# Exploring substitutions in a minibinder against an AbiEii/AbiGii family toxin

The target is a bacterial nucleotidyl transferase of the AbiEii/AbiGii toxin family.

Target sequence: MKDKSLLRAQRAILNLVAGKYPHVYLVGGTAISLLYRHRISEDLDFFTQRYSGKLHRDIAAWIESQTGFPSHLIAEEKRRTYVPMAVYEFETGKDAVLKVDFVKDIAALIQPRRDDGIASPEDVYYRKILAVIGWIAGRSRTGQVLAGGRQKAKDLFDIFYLSANVLPLSIWFPRHFSREAYERLAAWYLGVPRQRTVMELLELVPGCDTKTIFKELDDQVIHKLNRVYLSL

Starting binder sequence: MTKEEAKEILEKIIQLIAEGKIEEAKELLKKAFEETADTGKPQRAVVAFNLAFRKMEDNNDYSPKNLNYLRQIVERKLFGEE

The two are predicted to dock like this:
Amino acid sequence: MKDKSLLRAQRAILNLVAGKYPHVYLVGGTAISLLYRHRISEDLDFFTQRYSGKLHRDIAAWIESQTGFPSHLIAEEKRRTYVPMAVYEFETGKDAVLKVDFVKDIAALIQPRRDDGIASPEDVYYRKILAVIGWIAGRSRTGQVLAGGRQKAKDLFDIFYLSANVLPLSIWFPRHFSREAYERLAAWYLGVPRQRTVMELLELVPGCDTKTIFKELDDQVIHKLNRVYLSL
Amino acid sequence: MTKEEAKEILEKIIQLIAEGKIEEAKELLKKAFEETADTGKPQRAVVAFNLAFRKMEDNNDYSPKNLNYLRQIVERKLFGEE
């Protein structure tokens, strides 16, 4: 019941953005979920290369005017060392809130945005990789990048899903990423705390086959991509 | 290849590096990578080792401190939790 209400709100907002803002596109876990239904995902992450404070306020006002969902700007990042972004919450029903982010995209699109407002599968894949290797995240004060940038089970699952079901990582990754990016990806993957991550994966996707997930990623990241980049 | 066999090979590689025999170390590491295919922990240890070794190479820094770091990687990745 509430899942149908969530999906309806997500699609309503997506359709409104797609219909008026051709340079704004959905990425992240919800983009993958709307394309493939790989897992439940709630937040909407909109990227654009034409990011401005005026743009995200205009989009939020447009959504509010068409849906009646009250919008609230929760946080905004303007500092030069970080990617500009804004976080909104939309009240989509009684006790129902939908988080909507607007983020400045630092990368060019590989393919045009789809007509439905979702980024191409390759562009969703690309931005998932950027998130885990830490190129967008700031550096620590010592200059160390955290092992793998972002270490969340949802990212590991999303990369697994894309690799196993859409475009094998070992074939696709070398088309778009350097050896240094591979070294960061491998470090991220090798730093995954496996026992804790297994528990988090089972919470995220009840009944998923965690052994198959790690077997696929071991094969793609540790075996196949290592041959491509590091040629031992 | 077992974890114990992988440790033996990686320690031989460390010794080669300590002796300045960098090309022999690379050749043995390549062999270790091939021989650990589909083994799980052993191959992951070889790849983690190689990432550190390449950083040492990029910096031209094979000091005893860095060799000790390689020994720590061997123990952690082959015999540690996670």
């Amino acid at each position: 019941m509430k899942d149908k209400s969530l999906l309806r709100a997500q699609r309503a907002i997506l359709n409104l953005v797609a219909g008026k803002y051709p340079h704004v596109y959905l990425v992240g876990g919800t983009a993958i979920s709307l394309l493939y239904r790989h897992r439940i995902s709630e937040d909407l992450d909109f990227f654009t290369q034409r990011y401005s404070g005026k743009l995200h306020r205009d989009i939020a006002a447009w959504i509010e005017s068409q849906t009646g969902f009250p919008s609230h700007l929760i946080a905004e990042e303007k500092r030069r060392t970080y990617v500009p972004m804004a976080v909104y919450e939309f009240e989509t029903g009684k006790d129902a809130v939908l988080k909507v982010d607007f983020v400045k995209d630092i990368a060019a699109l590989i393919q045009p945005r789809r007509d439905d407002g979702i980024a191409s599968p390759e562009d969703v894949y690309y931005r998932k990789i950027l998130a885990v290797i830490g190129w967008i995240a700031g550096r620590s004060r010592t200059g160390q990048v955290l092992a793998g940038g972002r270490q969340k089970a949802k990212d590991l699952f999303d990369i697994f899903y894309l690799s196993a079901n859409v475009l094998p990582l070992s074939i696709w990754f070398p088309r778009h990423f350097s050896r240094e990016a591979y070294e960061r990806l491998a470090a991220w993957y090798l730093g995954v705390p496996r026992q804790r991550t297994v528990m988090e994966l089972l919470e995220l996707v009840p009944g998923c086959d965690t052994k198959t997930i790690f077997k696929e990623l071991d094969d793609q990241v540790i075996h196949k991509l290592n041959r491509v980049y590091l040629s031992l | 290849m077992t974890k114990e066999e992988a440790k033996e090979i990686l320690e031989k590689i460390i010794q080669l590096i300590a002796e300045g025999k960098i090309e022999e170390a690379k050749e043995l590491l390549k062999k270790a990578f091939e021989e650990t295919a589909d083994t799980g922990k052993p191959q992951r240890a070889v790849v983690a080792f190689n990432l550190a070794f390449r950083k040492m190479e990029d910096n031209n820094d094979y000091s005893p401190k860095n060799l000790n770091y390689l020994r720590q990687i061997v123990e952690r990745k082959l015999f540690g939790e996670e």

All structures and binding effects here are model predictions, so experiments might show something different.

## Q to N at position 43, V to I at 46, L to I at 51

Introducing these substitutions into binder helix 3 sharply decreases predicted affinity. In the parent sequence, Q43 hydrogen-bonds to target H223, L51 rests against target E183 and A186, and V46 has no stable contact. The mutant cannot be placed reliably on the target, and no single substitution can be blamed.

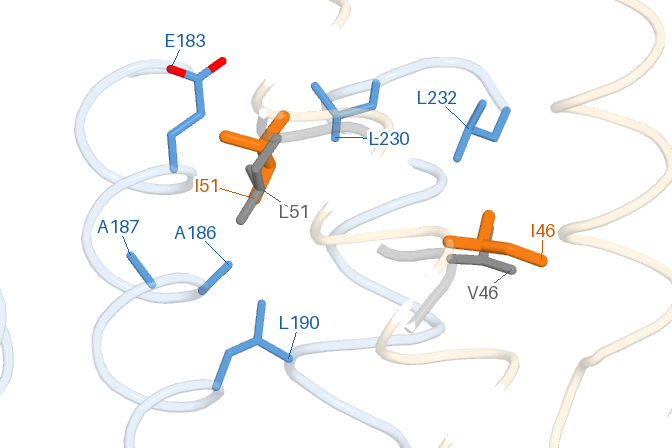
L to I at position 51 and V to I at 46, with old side chains gray, new ones orange, and target residues including E183, A186 and L190 blue. Dashes in these pictures mark polar contacts in a single prediction; the description keeps to bonds found in a majority of the models.

## K to E at position 30

With K to E at position 30, the mutant is predicted to underperform the parent sequence. K30, in helix 2, lies against target L232, whereas glutamate finds no partner and the binder sits differently. Losing the contact made by lysine's long hydrocarbon stem may be the cost.

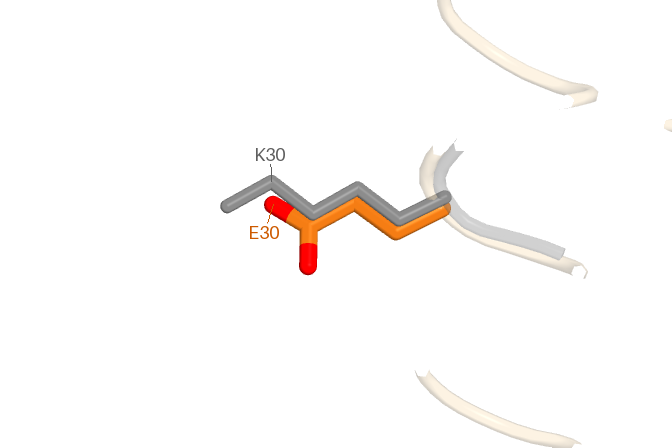
K to E at position 30, with the old binder overlaid on the new pose and no target residue close enough to draw.

## E to M at position 57

Comparing E to M at position 57 with the parent sequence, the predicted advantage goes to the mutant. Neither side chain at this helix 3 site engages the target, so contacts do not explain the gain. M57 is carried forward.

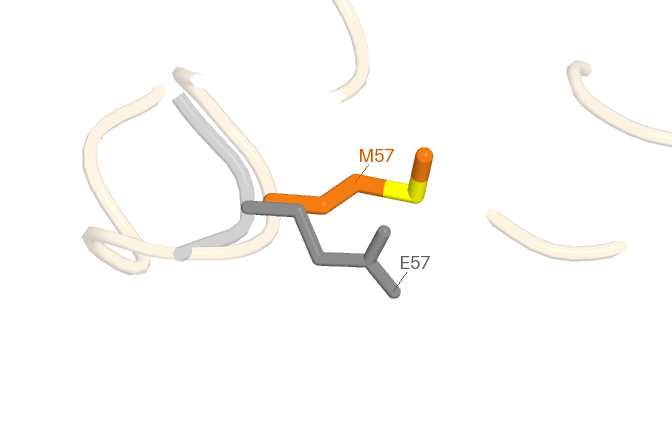
E to M at position 57, with no target residue near enough to show.

## N to A at position 59

Under N to A at position 59, modelled binding is better. This helix 3 position makes no lasting target contact before or after. Alanine favors helices more than asparagine does, so it may steady the binding helix. A59 joins the parent sequence.

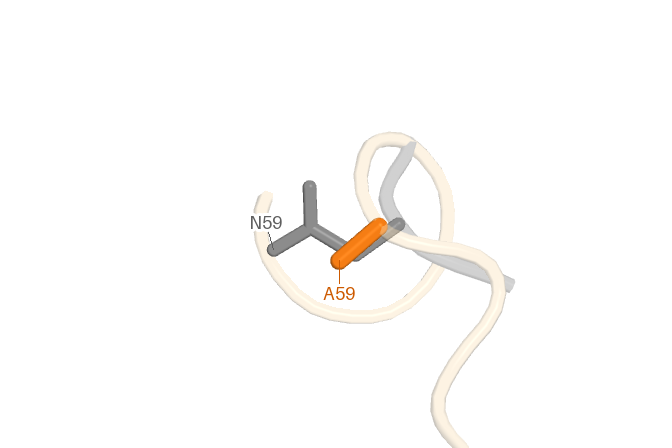
N to A at position 59, with no target residue within drawing range.

## D to K at position 58

The computed verdict on D to K at position 58 is destabilizing for binding. Neither residue holds a target contact from this helix 3 site. Elsewhere, binder R54 loses its packing with target R179, and binder D38 approaches the similarly negative target D219, so the cost may be indirect.

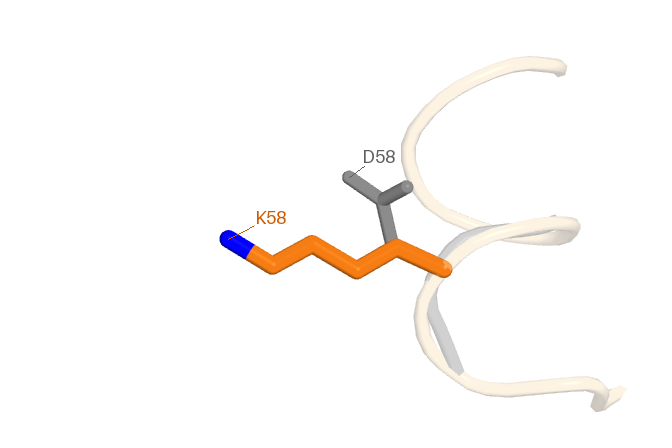
D to K at position 58, with the old binder overlaid on the new pose and no target residue close enough to draw.

## L to K at position 29

Introducing L to K at position 29 greatly decreases predicted affinity. In helix 2, L29 nestles against target L232, while lysine only grazes target L230. Binder Q43 gains contact with target I222, but binder V47 loses target N226. A charge probably suits this leucine patch poorly.

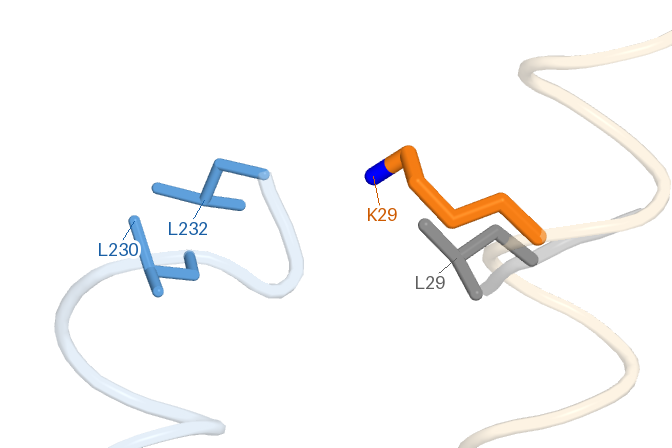
L to K at position 29, with target L230 and L232.

## A to V at position 6, F to V at 49, N to Q at 50

Assessed together, these substitutions are predicted to outperform the parent sequence. N50, in helix 3, only brushes the target. Glutamine, one carbon longer, hydrogen-bonds to target N226 and the L230 backbone while packing against L230 and L232. Binder Q43 meanwhile trades its hydrogen bond to target H223 for contact with I222.

Positions 6, in helix 1, and 49, in helix 3, do not engage the target. Glutamine's reach is thus a plausible explanation, though no mutant isolates it. All three are kept.

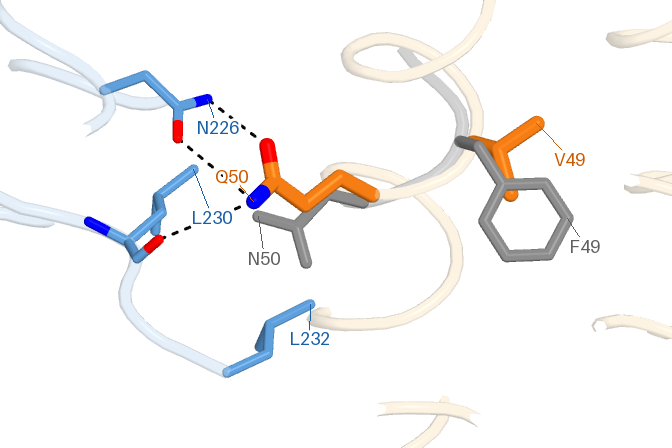
N to Q at position 50 and F to V at 49, with target N226, L230 and L232.

## G to N at position 40

For G to N at position 40, the predicted advantage lies heavily with the parent sequence. This loop glycine skims target D218, while asparagine skims R194. Binder R44 and V47 both lose their hold on target I222, and R44 also leaves target R194. The loop may need glycine's small size or flexibility to seat helix 3.

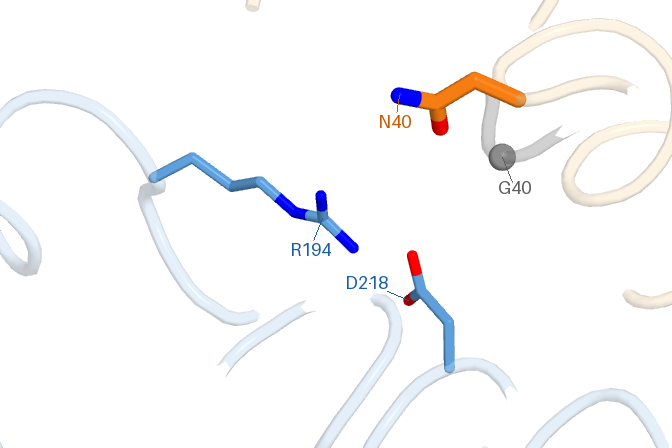
G to N at position 40, with target R194 and D218.

## V to Q at position 47

Under V to Q at position 47, predicted binding is far worse. V47, in helix 3, sits against target I222. Glutamine keeps that contact, reaches target L190 and hydrogen-bonds to Y182, but binder F33, Q50 and L51 lose packing with target R227, L230 and A187, respectively. A longer, polar side chain in this hydrophobic spot seems to unsettle its neighbors.

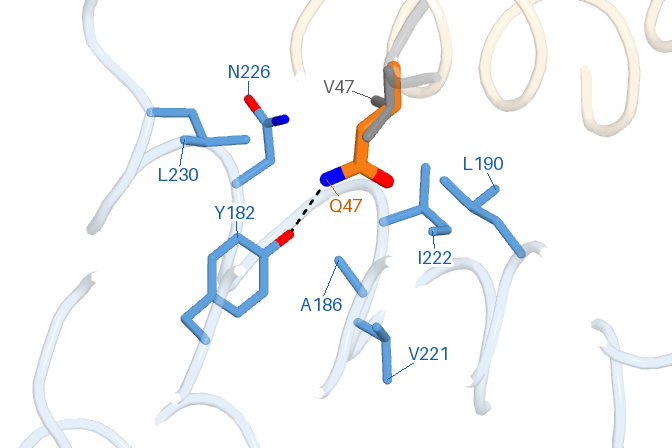
V to Q at position 47, with target residues including Y182, L190 and I222.

## E to D at position 34, D to K at 58, Y to H at 69

The computed verdict on this combination is stabilizing for binding. The shorter D34, in helix 2, gives up a salt bridge to target R227, while K58 forms one with target E183. Position 69, in helix 4, stays out of contact.

On its own in an earlier parent sequence, K58 forms no such bridge and fares worse, so its value appears to depend on the surrounding sequence. The credit cannot be divided, and all three are carried forward.

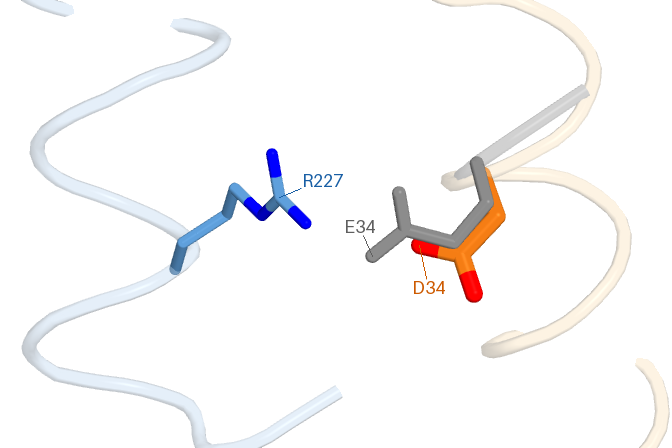
E to D at position 34, with target R227.

## R to A at position 44, V to I at 47, A to G at 48

Introducing these helix 3 substitutions severely decreases predicted affinity. In the parent sequence, R44 forms a salt bridge with target D218, V47 meets target I222, and A48 lightly touches target L190. The mutant has no dependable bound arrangement. Removing arginine's reach or loosening the helix with glycine could contribute, but the effects are not separated.

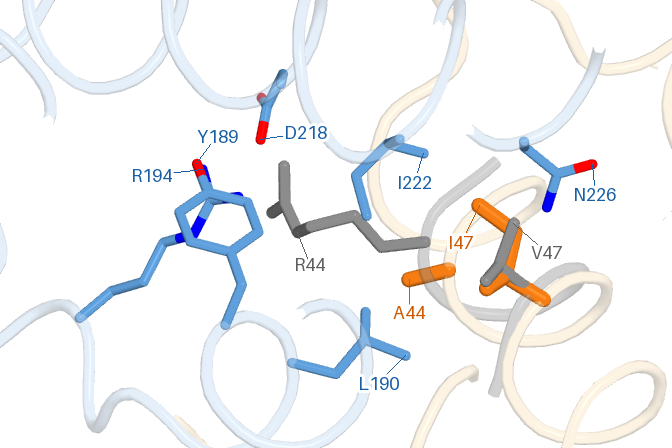
R to A at position 44 and V to I at 47, with target residues including L190, D218 and I222.

## R to W at position 44

Assessed alone, R to W at position 44 is predicted to underperform the parent sequence by a wide margin. Like arginine, tryptophan lies against target L190, R194 and I222, but it offers target D218 a hydrogen bond in place of a salt bridge. Aromatic bulk apparently cannot replace a flexible, positively charged side chain.

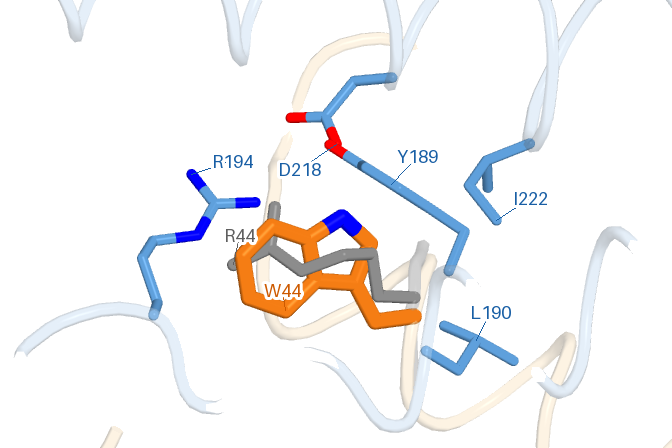
R to W at position 44, with target residues including L190, R194, D218 and I222.

## K to Q at position 30, A to V at 37, E to Q at 82

This mutant and the parent sequence roughly tie in predicted binding. Q30 retains contact with target L232 and adds a hydrogen bond to its backbone. In the binder's loops, V37 meets target H223 more fully than alanine does, while Q82 stays against target R194 without the salt bridge. Gains and losses may cancel, and none of the substitutions is kept.

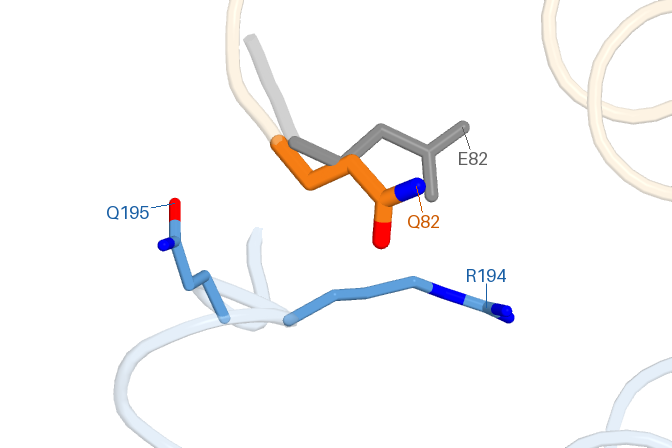
E to Q at position 82, with target R194 and Q195.

## R to K at position 44

Under R to K at position 44, modelled binding is worse. Lysine preserves the salt bridge to target D218 and the contacts with L190 and I222. It stops packing against target R194, yet remains near that positive charge. Charge alone seems insufficient, and arginine's broad, flat tip may supply the fit.

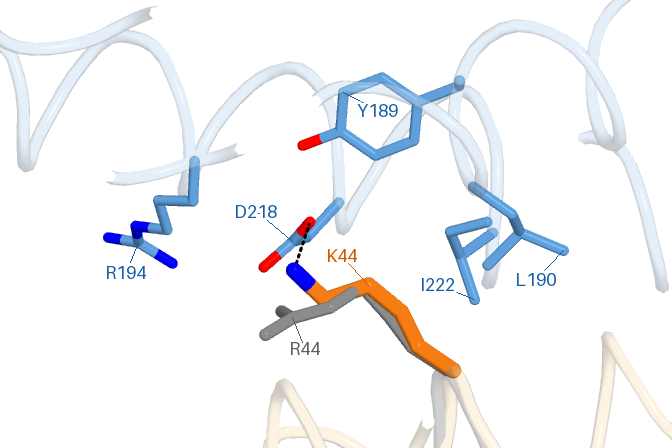
R to K at position 44, with target residues including R194, D218 and I222.

## K to R at position 30, G to M at 40, A to S at 48

The computed verdict on these substitutions is destabilizing for binding. R30 exchanges packing against target L232 for glancing contact with L230 and S231, while S48, like alanine, just reaches target L190. M40 presses against target D218 and I222, and binder Q43 loses I222. This fits a preference for glycine at position 40, without isolating it.

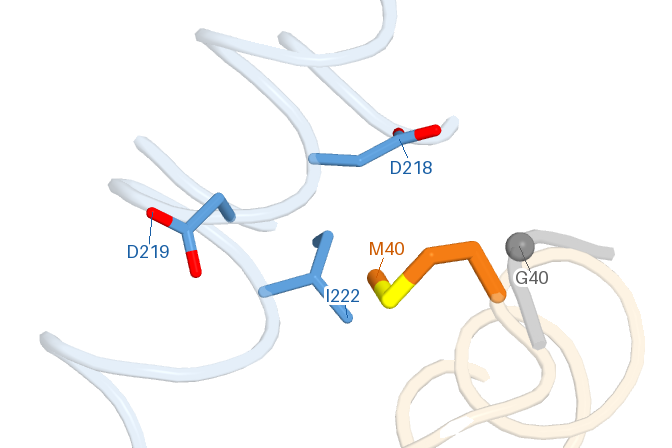
G to M at position 40, with target D218, D219 and I222.

## K to L at position 30, K to H at 77, E to L at 82

Introducing these substitutions leaves predicted affinity essentially unchanged. L30 rests on target L230 instead of L232. In helix 4, H77 packs against target L190, replacing lysine's hydrogen bond to that backbone. L82 forfeits the salt bridge to target R194. New packing may offset the polar losses, and the parent sequence stays.

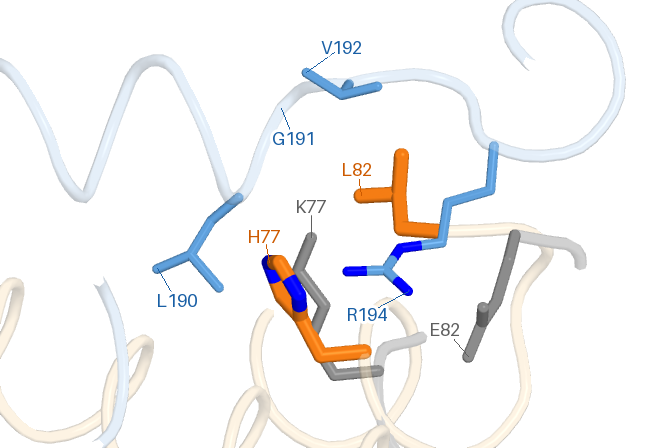
E to L at position 82 and K to H at 77, with target L190, G191, V192 and R194.

## A to K at position 37

With A to K at position 37, the mutant is predicted to perform like the parent sequence. Lysine extends from the loop to lie against target H223, which alanine scarcely reaches. The added contact brings no evident benefit, and A37 stays.

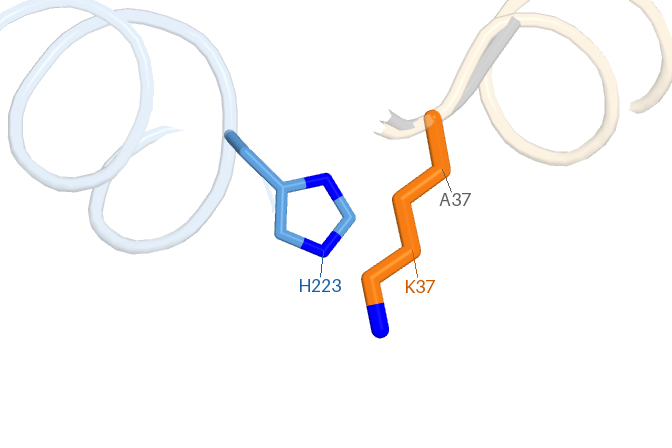
A to K at position 37, with target H223.

## K to A at position 77

Comparing K to A at position 77 with the parent sequence gives a near tie in computed binding. Alanine loses the hydrogen bond to the backbone of target L190, suggesting that this bond contributes little, perhaps because water can replace it. K77 stays.

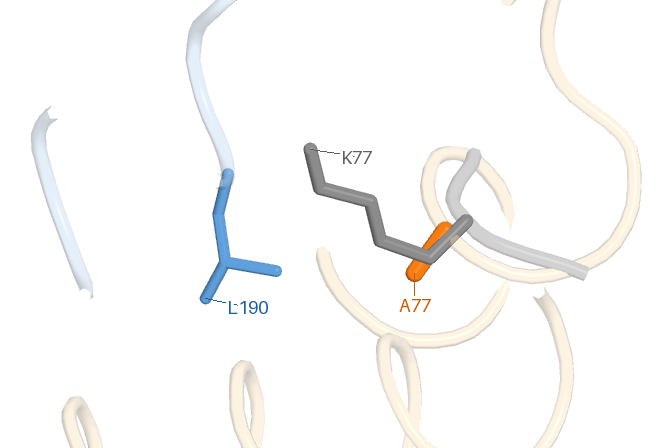
K to A at position 77, with target L190.

## What this target wants from a binder

The best design carries V6, D34, V49, Q50, M57, K58, A59 and H69, and is predicted to bind far better than the starting sequence.

Final binder sequence: MTKEEVKEILEKIIQLIAEGKIEEAKELLKKAFDETADTGKPQRAVVAVQLAFRKMMKANDYSPKNLNHLRQIVERKLFGEE

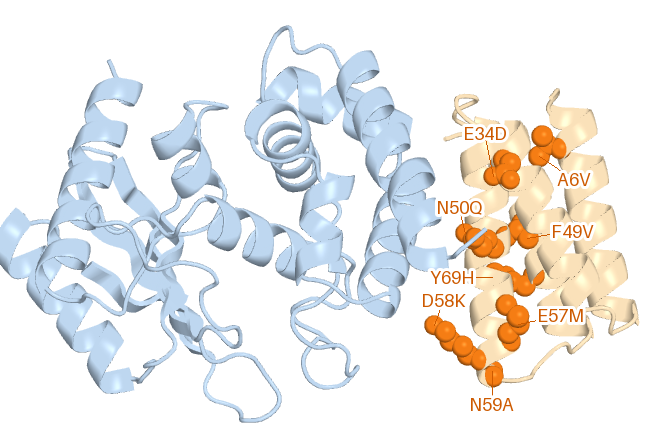
The final complex, with the target pale blue, the binder pale orange, and side chains that differ from the start as orange spheres.

The predictions favor an interface built on binder helix 3. Position 44 prefers arginine, which pairs with target D218 while lying against L190, R194 and I222. Position 47 suits a compact hydrophobic residue, valine, against target I222. Binder Q43 hydrogen-bonds to target H223, and binder L51 covers target A186 and A187. Glutamine at 50, reaching target N226, and lysine at 58, joining binder R54 at target E183, are favored only as parts of combinations.

In helix 2, the favored design sets F33 against target H223, N226 and R227, retains leucine at 29, and packs K30 against target L232. Away from the interface, the predictions prefer the helix-friendly M57 and A59, while positions 37 and 77 tolerate the substitutions tried.

The predictions argue against lysine at binder position 29, glutamate at 30, glutamine at 47, and replacing G40 or R44. New contacts are no guarantee of better predicted binding, especially when neighboring residues lose theirs.